Binder design against a Thalassotalea thermonuclease family protein

The target was a thermonuclease family protein from Thalassotalea.

Target sequence: MSFSRRFFALLTWLGLSLFSPFLFGNYGSVTVASIVNVYDGDTFRANIAHWPDVIGNNTPIRINAVDTPEIRGKCAAEKQLAIQARDFTREQLLKAELIELRNIERGKYFRLVADVYLDGQSLAQQLLSHGLARPYDGNKRQSWCTGTS

Starting minibinder sequence: FYTYEYFQQGNNEAFLRALRSPAARREFRALLERLLREAGGEDAEDARDAYDKFQRYFEELEQ

This is the structural model for those sequences.
Amino acid sequence: MSFSRRFFALLTWLGLSLFSPFLFGNYGSVTVASIVNVYDGDTFRANIAHWPDVIGNNTPIRINAVDTPEIRGKCAAEKQLAIQARDFTREQLLKAELIELRNIERGKYFRLVADVYLDGQSLAQQLLSHGLARPYDGNKRQSWCTGTS
Amino acid sequence: FYTYEYFQQGNNEAFLRALRSPAARREFRALLERLLREAGGEDAEDARDAYDKFQRYFEELEQ
């Protein structure tokens, strides 16, 4: 009588495995193998684990849902905050043990646009909570130089 | 262009399979050249990188 309990657990586990990322979403969730460069607080370049080189090597990644100031911004305030945001993103990416890209889309100029998770925590949320980014929905970017009256 | 739409839709397998066609590679190469000409500022680096990667990949396929 007790042998069937282990069979039921294994069958349930196998069923859940069949609904893995390979069956949902075309890009699904992927792991970053290494960081190549970090230019801005919301943009970096990385090598994507297990993707063919032509589409995964040295790929530009845009962090979804946030906008950070530009390094080449129009005013000193924007440039200073941009350096802080870039350095923060670089530090977080380099110290993370697991970097995941979720909800991946291809953006303009062959960028990946993704939710970036570092050891299970959203990088976008960390940027927002430190005042280094603003929410962004893909429409026009808000100026970092206005409203400083 | 349908090949570029597969790329944007996140279907890596369908996209790369489509590029096995010489006609699809010609169309995608033309798109890459157009984007490279149109890109300015920081977009130009990403457009150049994409162009160089796919050009190298296409040359390997056409060996």

All structures and effects on binding were computed predictions, not measurements.

1. The binder substitution L16N was predicted to be strongly destabilizing for binding. In helix 2, leucine had rested against target P52 and I55, whereas asparagine reached only P52. A polar amide was probably a poor match for this nonpolar patch. The starting design remained the reference, the best design so far.

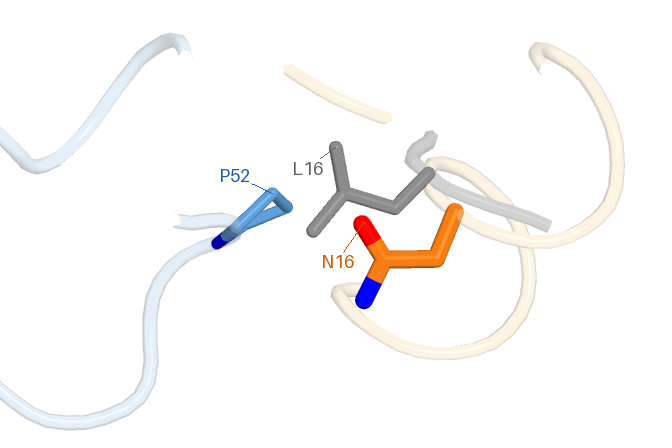
L16N near target P52, with the old binder laid onto the new pose and the old side chain gray, the new one orange and target residues blue. Throughout, dashed lines are the polar contacts of just the one model drawn; only those that persist from model to model count as bonds in the text.

2. Modelled in complex with the target, the F7Y mutant appeared to be a stronger binder. This helix 1 ring still lay against target R106 and F110, while its backbone hydrogen bond moved from target Y27 to R106. Binder G10 and N12 also gained hydrogen bonds to R106, although L16 left target I55. The added hydroxyl may have settled the region around the arginine. This mutant became the reference.

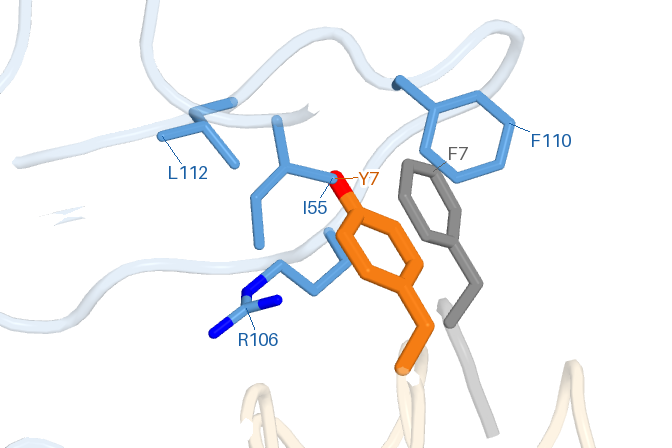
F7Y with target I55, R106, F110 and L112.

3. Predicted binding strength for Y7F with Q55L was lower than for the reference. The restored phenylalanine touched target I55 and F110 but lost its packing and hydrogen bond with R106, as binder G10 lost its own bond there. Binder position 55, in helix 4, had no lasting target contact in either form. Given mutant 2, the reversal was the likelier cause. Neither substitution was kept.

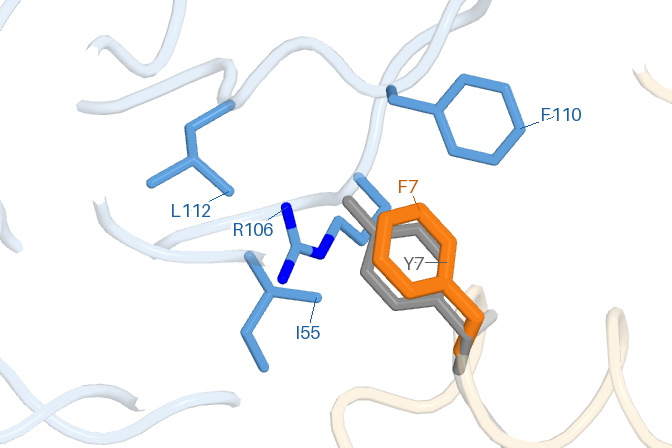
Y7F with target I55, R106, F110 and L112.

4. For F15I, the computed result was a loss of binding relative to the reference. In helix 2, phenylalanine had lain against target F110, but isoleucine only grazed target I55. New contacts from binder Y7, L16 and L35 did not compensate, suggesting that a smaller, branched side chain could not replace the ring. F15 was retained.

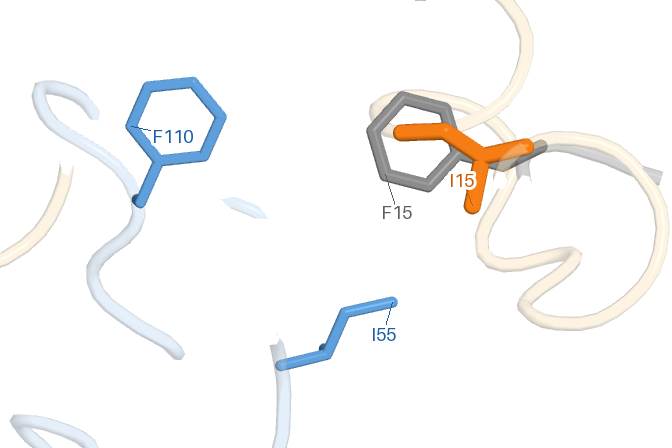
F15I with target I55 and F110.

5. Y7W together with N12Y was predicted to hurt binding. Tryptophan spread across target I55, R106, F110 and L112, while Y12, in helix 2, added packing against W51 and R106 and preserved a hydrogen bond to the latter. However, the backbones of binder residues 7 and 10 no longer bonded to R106. Bulkier rings may have disturbed that geometry, and the pair was discarded.

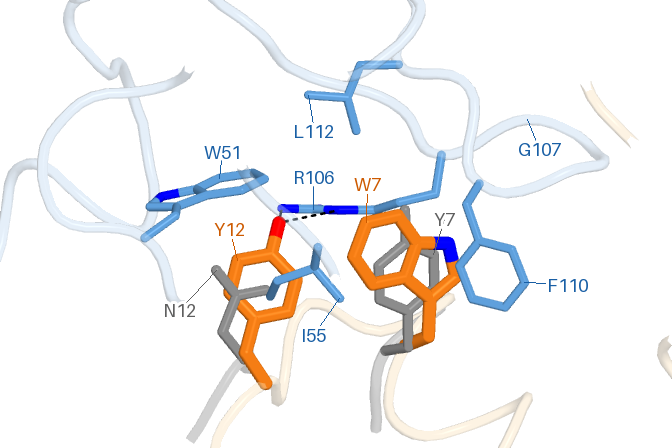
Y7W and N12Y with target W51, I55, R106, G107, F110 and L112.

6. Once D46E was in the sequence, predicted affinity was essentially unchanged. In helix 4, aspartate had formed salt bridges with target R45 and R111. The longer glutamate lost the R45 bridge but kept R111 and the contact with target P60. Retaining the negative charge beside R111 may have been sufficient. The reference kept D46.

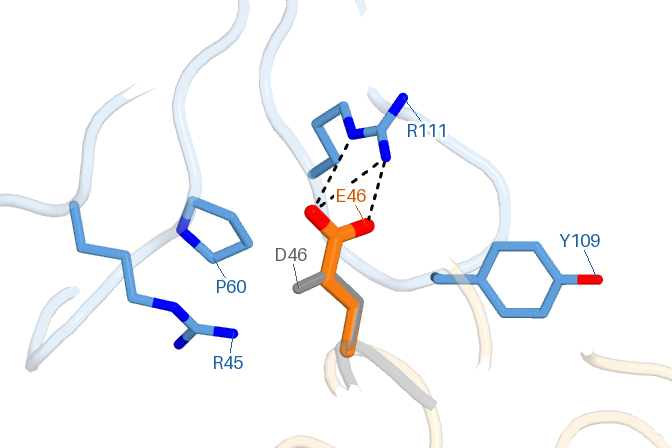
D46E with target R45, P60, Y109 and R111.

7. The pair Y4F and E45D was predicted to be stabilizing for binding. Without its hydroxyl, the helix 1 ring stayed against target F110 and also met K108, whose long side chain offers nonpolar surface. Binder L35 reached K108 too, while G10 lost its bond to target R106. Either acid at binder position 45, in helix 4, only brushed target R45. The contacts pointed toward Y4F, but neither substitution was tested alone. Both entered the reference.

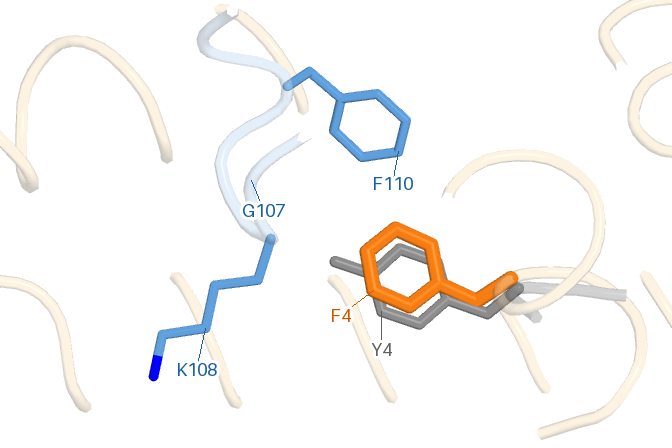
Y4F with target G107, K108 and F110.

8. In the modelled complex, the mutant carrying L35W and F54M appeared to bind more strongly. W35, in helix 3, kept leucine's partners, target K108 and Y109, and M54, in helix 4, kept target V54 and F110. Elsewhere, binder F4 reached target G107, binder D46 met Y109, and binder Y7 hydrogen-bonded to the F110 backbone, although binder K53 lost its bond to N58. A broader ring and a flexible methionine may together have improved the fit. Both were carried forward.

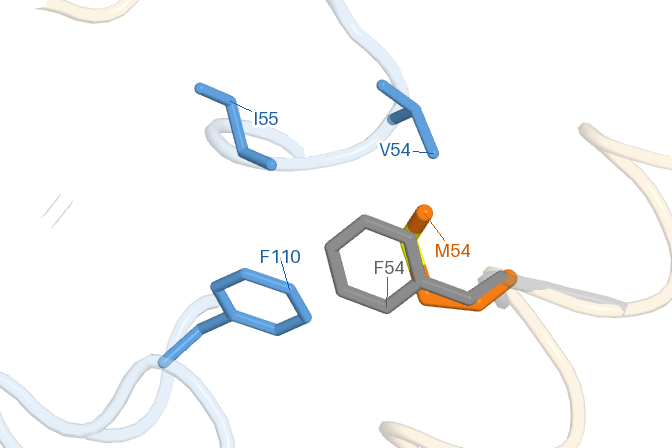
F54M with target V54, I55 and F110.

9. Computed binding strength for W35R with K53Y was far below that of the reference. W35 had covered target K108 and Y109, and K53, in helix 4, had hydrogen-bonded to the backbone of target N57. The mutant could not be placed reliably, so its contacts were unknown. Repulsion between the new arginine and K108 was one possibility, and a poor fit for tyrosine another. Neither was adopted.

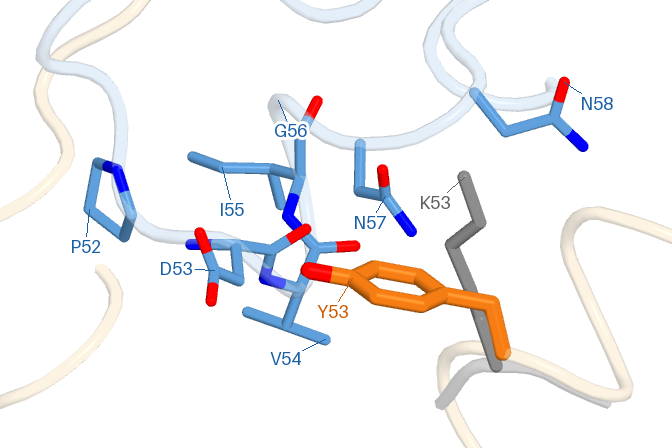
K53Y, laid onto the earlier design's pose, with target residues P52 through N58.

10. For E42R, the binding prediction was near parity with the reference. In helix 4, glutamate had sat close to the like charges of target D40 and E70. Arginine formed salt bridges with both, hydrogen-bonded to target T43 and leaned on target Y39. These attractive contacts did not explain the unchanged outcome. E42 stayed.

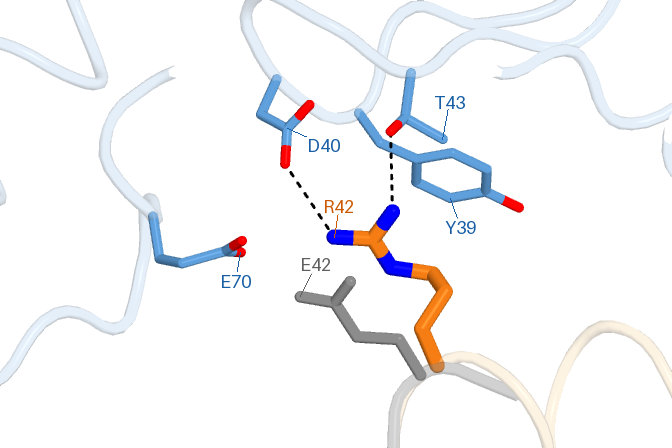
E42R with target Y39, D40, T43 and E70.

11. A47E combined with K53A was predicted to hurt binding severely. In helix 4, E47 still touched target Y109, while A53 lost the bond to target N57 and scarcely reached V54. Binder F4 left target G107 and F110, and binder Y7 left I55. A new salt bridge from binder E38 to target K108 did not compensate. Crowding a charge against Y109, removing the lysine, or both could have been responsible. The reference stood.

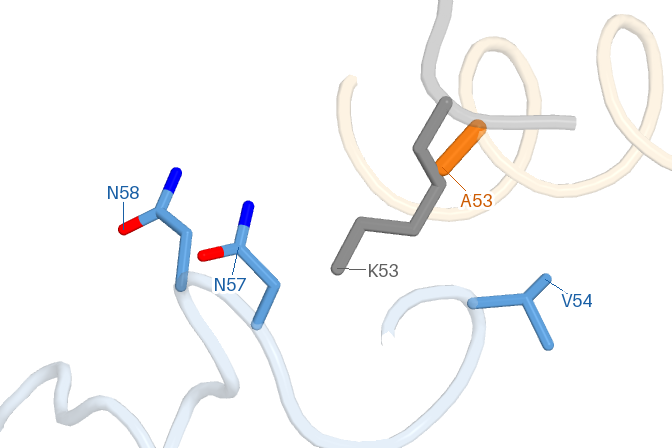
K53A with target V54, N57 and N58.

12. With N11Q and W35K in the sequence, expected affinity was much lower. Binder loop residue 11 exchanged a glancing contact with target R106 for equally faint ones with F24 and G25. K35 kept target Y109 but lost K108, and binder F4 and Y7 lost the same contacts as in mutant 11. Together with mutant 9, this suggested that positive charge suited position 35 poorly, though neither mutant isolated it. Both substitutions were dropped.

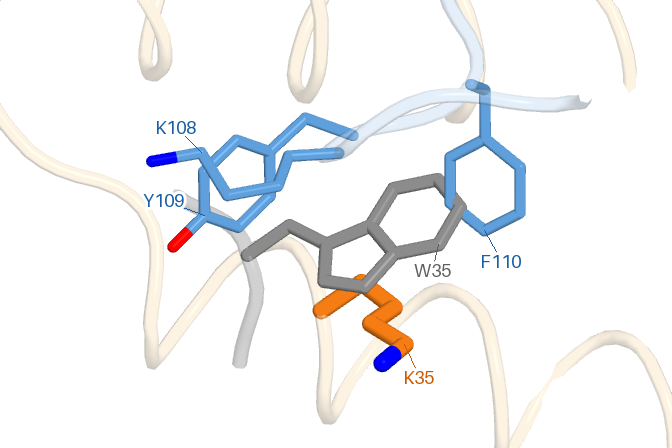
W35K with target K108, Y109 and F110.

13. N12Y alone was predicted to be roughly neutral for binding. Tyrosine kept asparagine's contact with target I55 and hydrogen bond to R106, and added packing against W51, P52 and R106. Those gains were perhaps offset as binder Y7 lost its backbone bond to R106 and binder M54 left target V54. This made Y7W the likelier liability in mutant 5, although the background differed. N12 was retained.

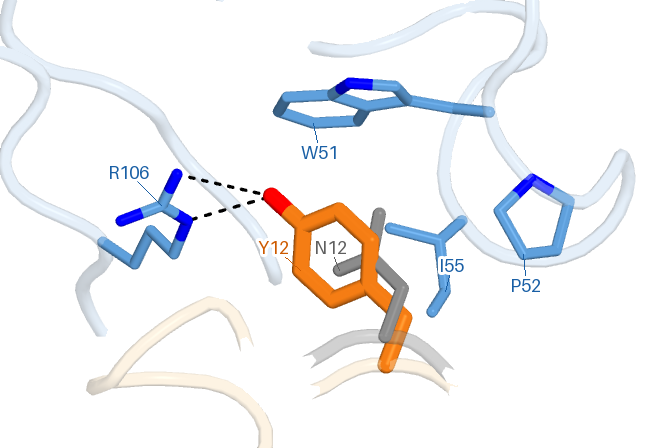
N12Y with target W51, P52, I55 and R106.

14. The pair A39F and Y57E was predicted to be highly destabilizing for binding. Binder A39, in the loop before helix 4, had nestled against target Y109, and binder Y57, within that helix, against target V54. No dependable bound arrangement emerged. Phenylalanine may have been too large, or glutamate too polar for a valine neighbour. Neither was kept.

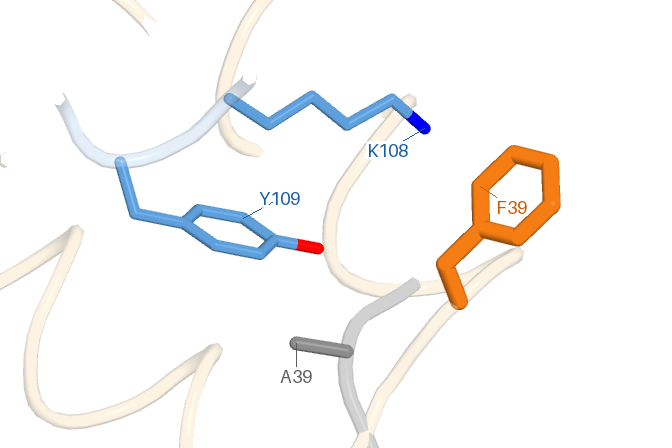
A39F, laid onto the earlier design's pose, with target K108 and Y109.

15. Predicted binding strength for A39N with D43H was far lower than for the reference. N39 lost steady contact with target Y109, while H43, in helix 4, still touched that ring but lacked aspartate's salt bridge to target R111. The binder shifted, bringing its Q8 to target R106 and G107 while its F4 and Y7 lost contacts. The original alanine and aspartate may have helped hold the binder in position, and both were retained.

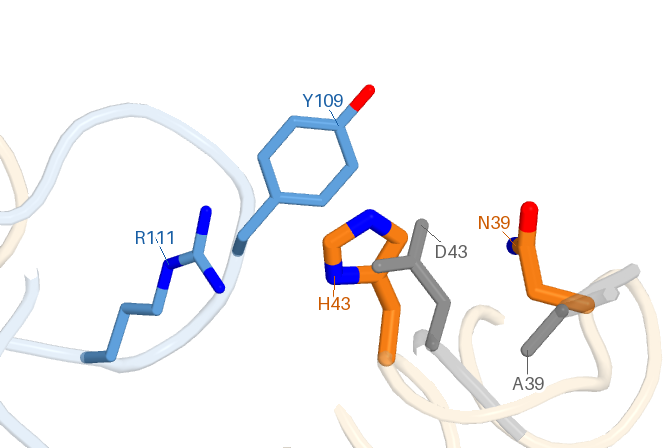
A39N and D43H with target Y109 and R111.

16. For L16M, computed binding was about level with the reference. Methionine lay against target P52 and V54 just as leucine had, and binder K53 gained contact with V54. Compared with mutant 1, this suggested that nonpolar character mattered more here than exact shape. L16 stayed.

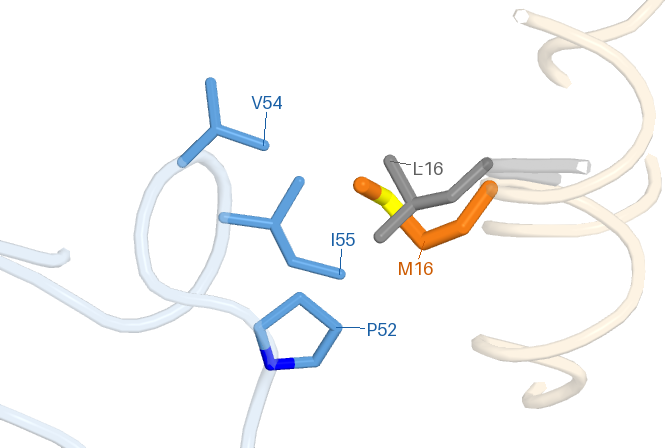
L16M with target P52, V54 and I55.

The best design overall was mutant 8, carrying Y4F, F7Y, L35W, E45D and F54M. Its interface was modelled with confidence, and its predicted binding was far better than that of the starting design.

Final sequence: FYTFEYYQQGNNEAFLRALRSPAARREFRALLERWLREAGGEDADDARDAYDKMQRYFEELEQ

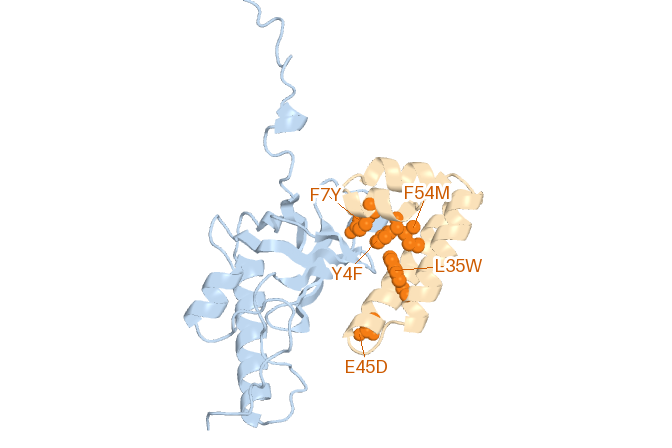
The final complex, with the target pale blue, the binder pale orange and side chains that differ from the start as orange spheres.

The predictions favored a binder that surrounded target Y109 and F110 with nonpolar side chains. Binder F4, Y7, F15, F28, A50 and M54 gathered around F110, while W35 and the small A39 and A47 met Y109. Tyrosine was preferred to phenylalanine at position 7, alongside hydrogen bonds from its backbone and from N12 to target R106. Position 15 favored phenylalanine over isoleucine, and position 16 accepted leucine or methionine against target P52 and V54, with binder Y57 also covering V54. On the polar side, the best design used acidic D43, D46 and D49 against the target's R45 and R111 patch, and K53 against the backbone of target N57. Glutamate was tolerated at 46.

The predictions argued against a polar amide at binder position 16. Less certainly, because these came in pairs, they disfavored tryptophan at 7, positive charge at 35, larger residues at 39, acids at 47 or 57, and replacement of D43 or K53. Extra contacts at positions 12 and 42 brought no predicted gain.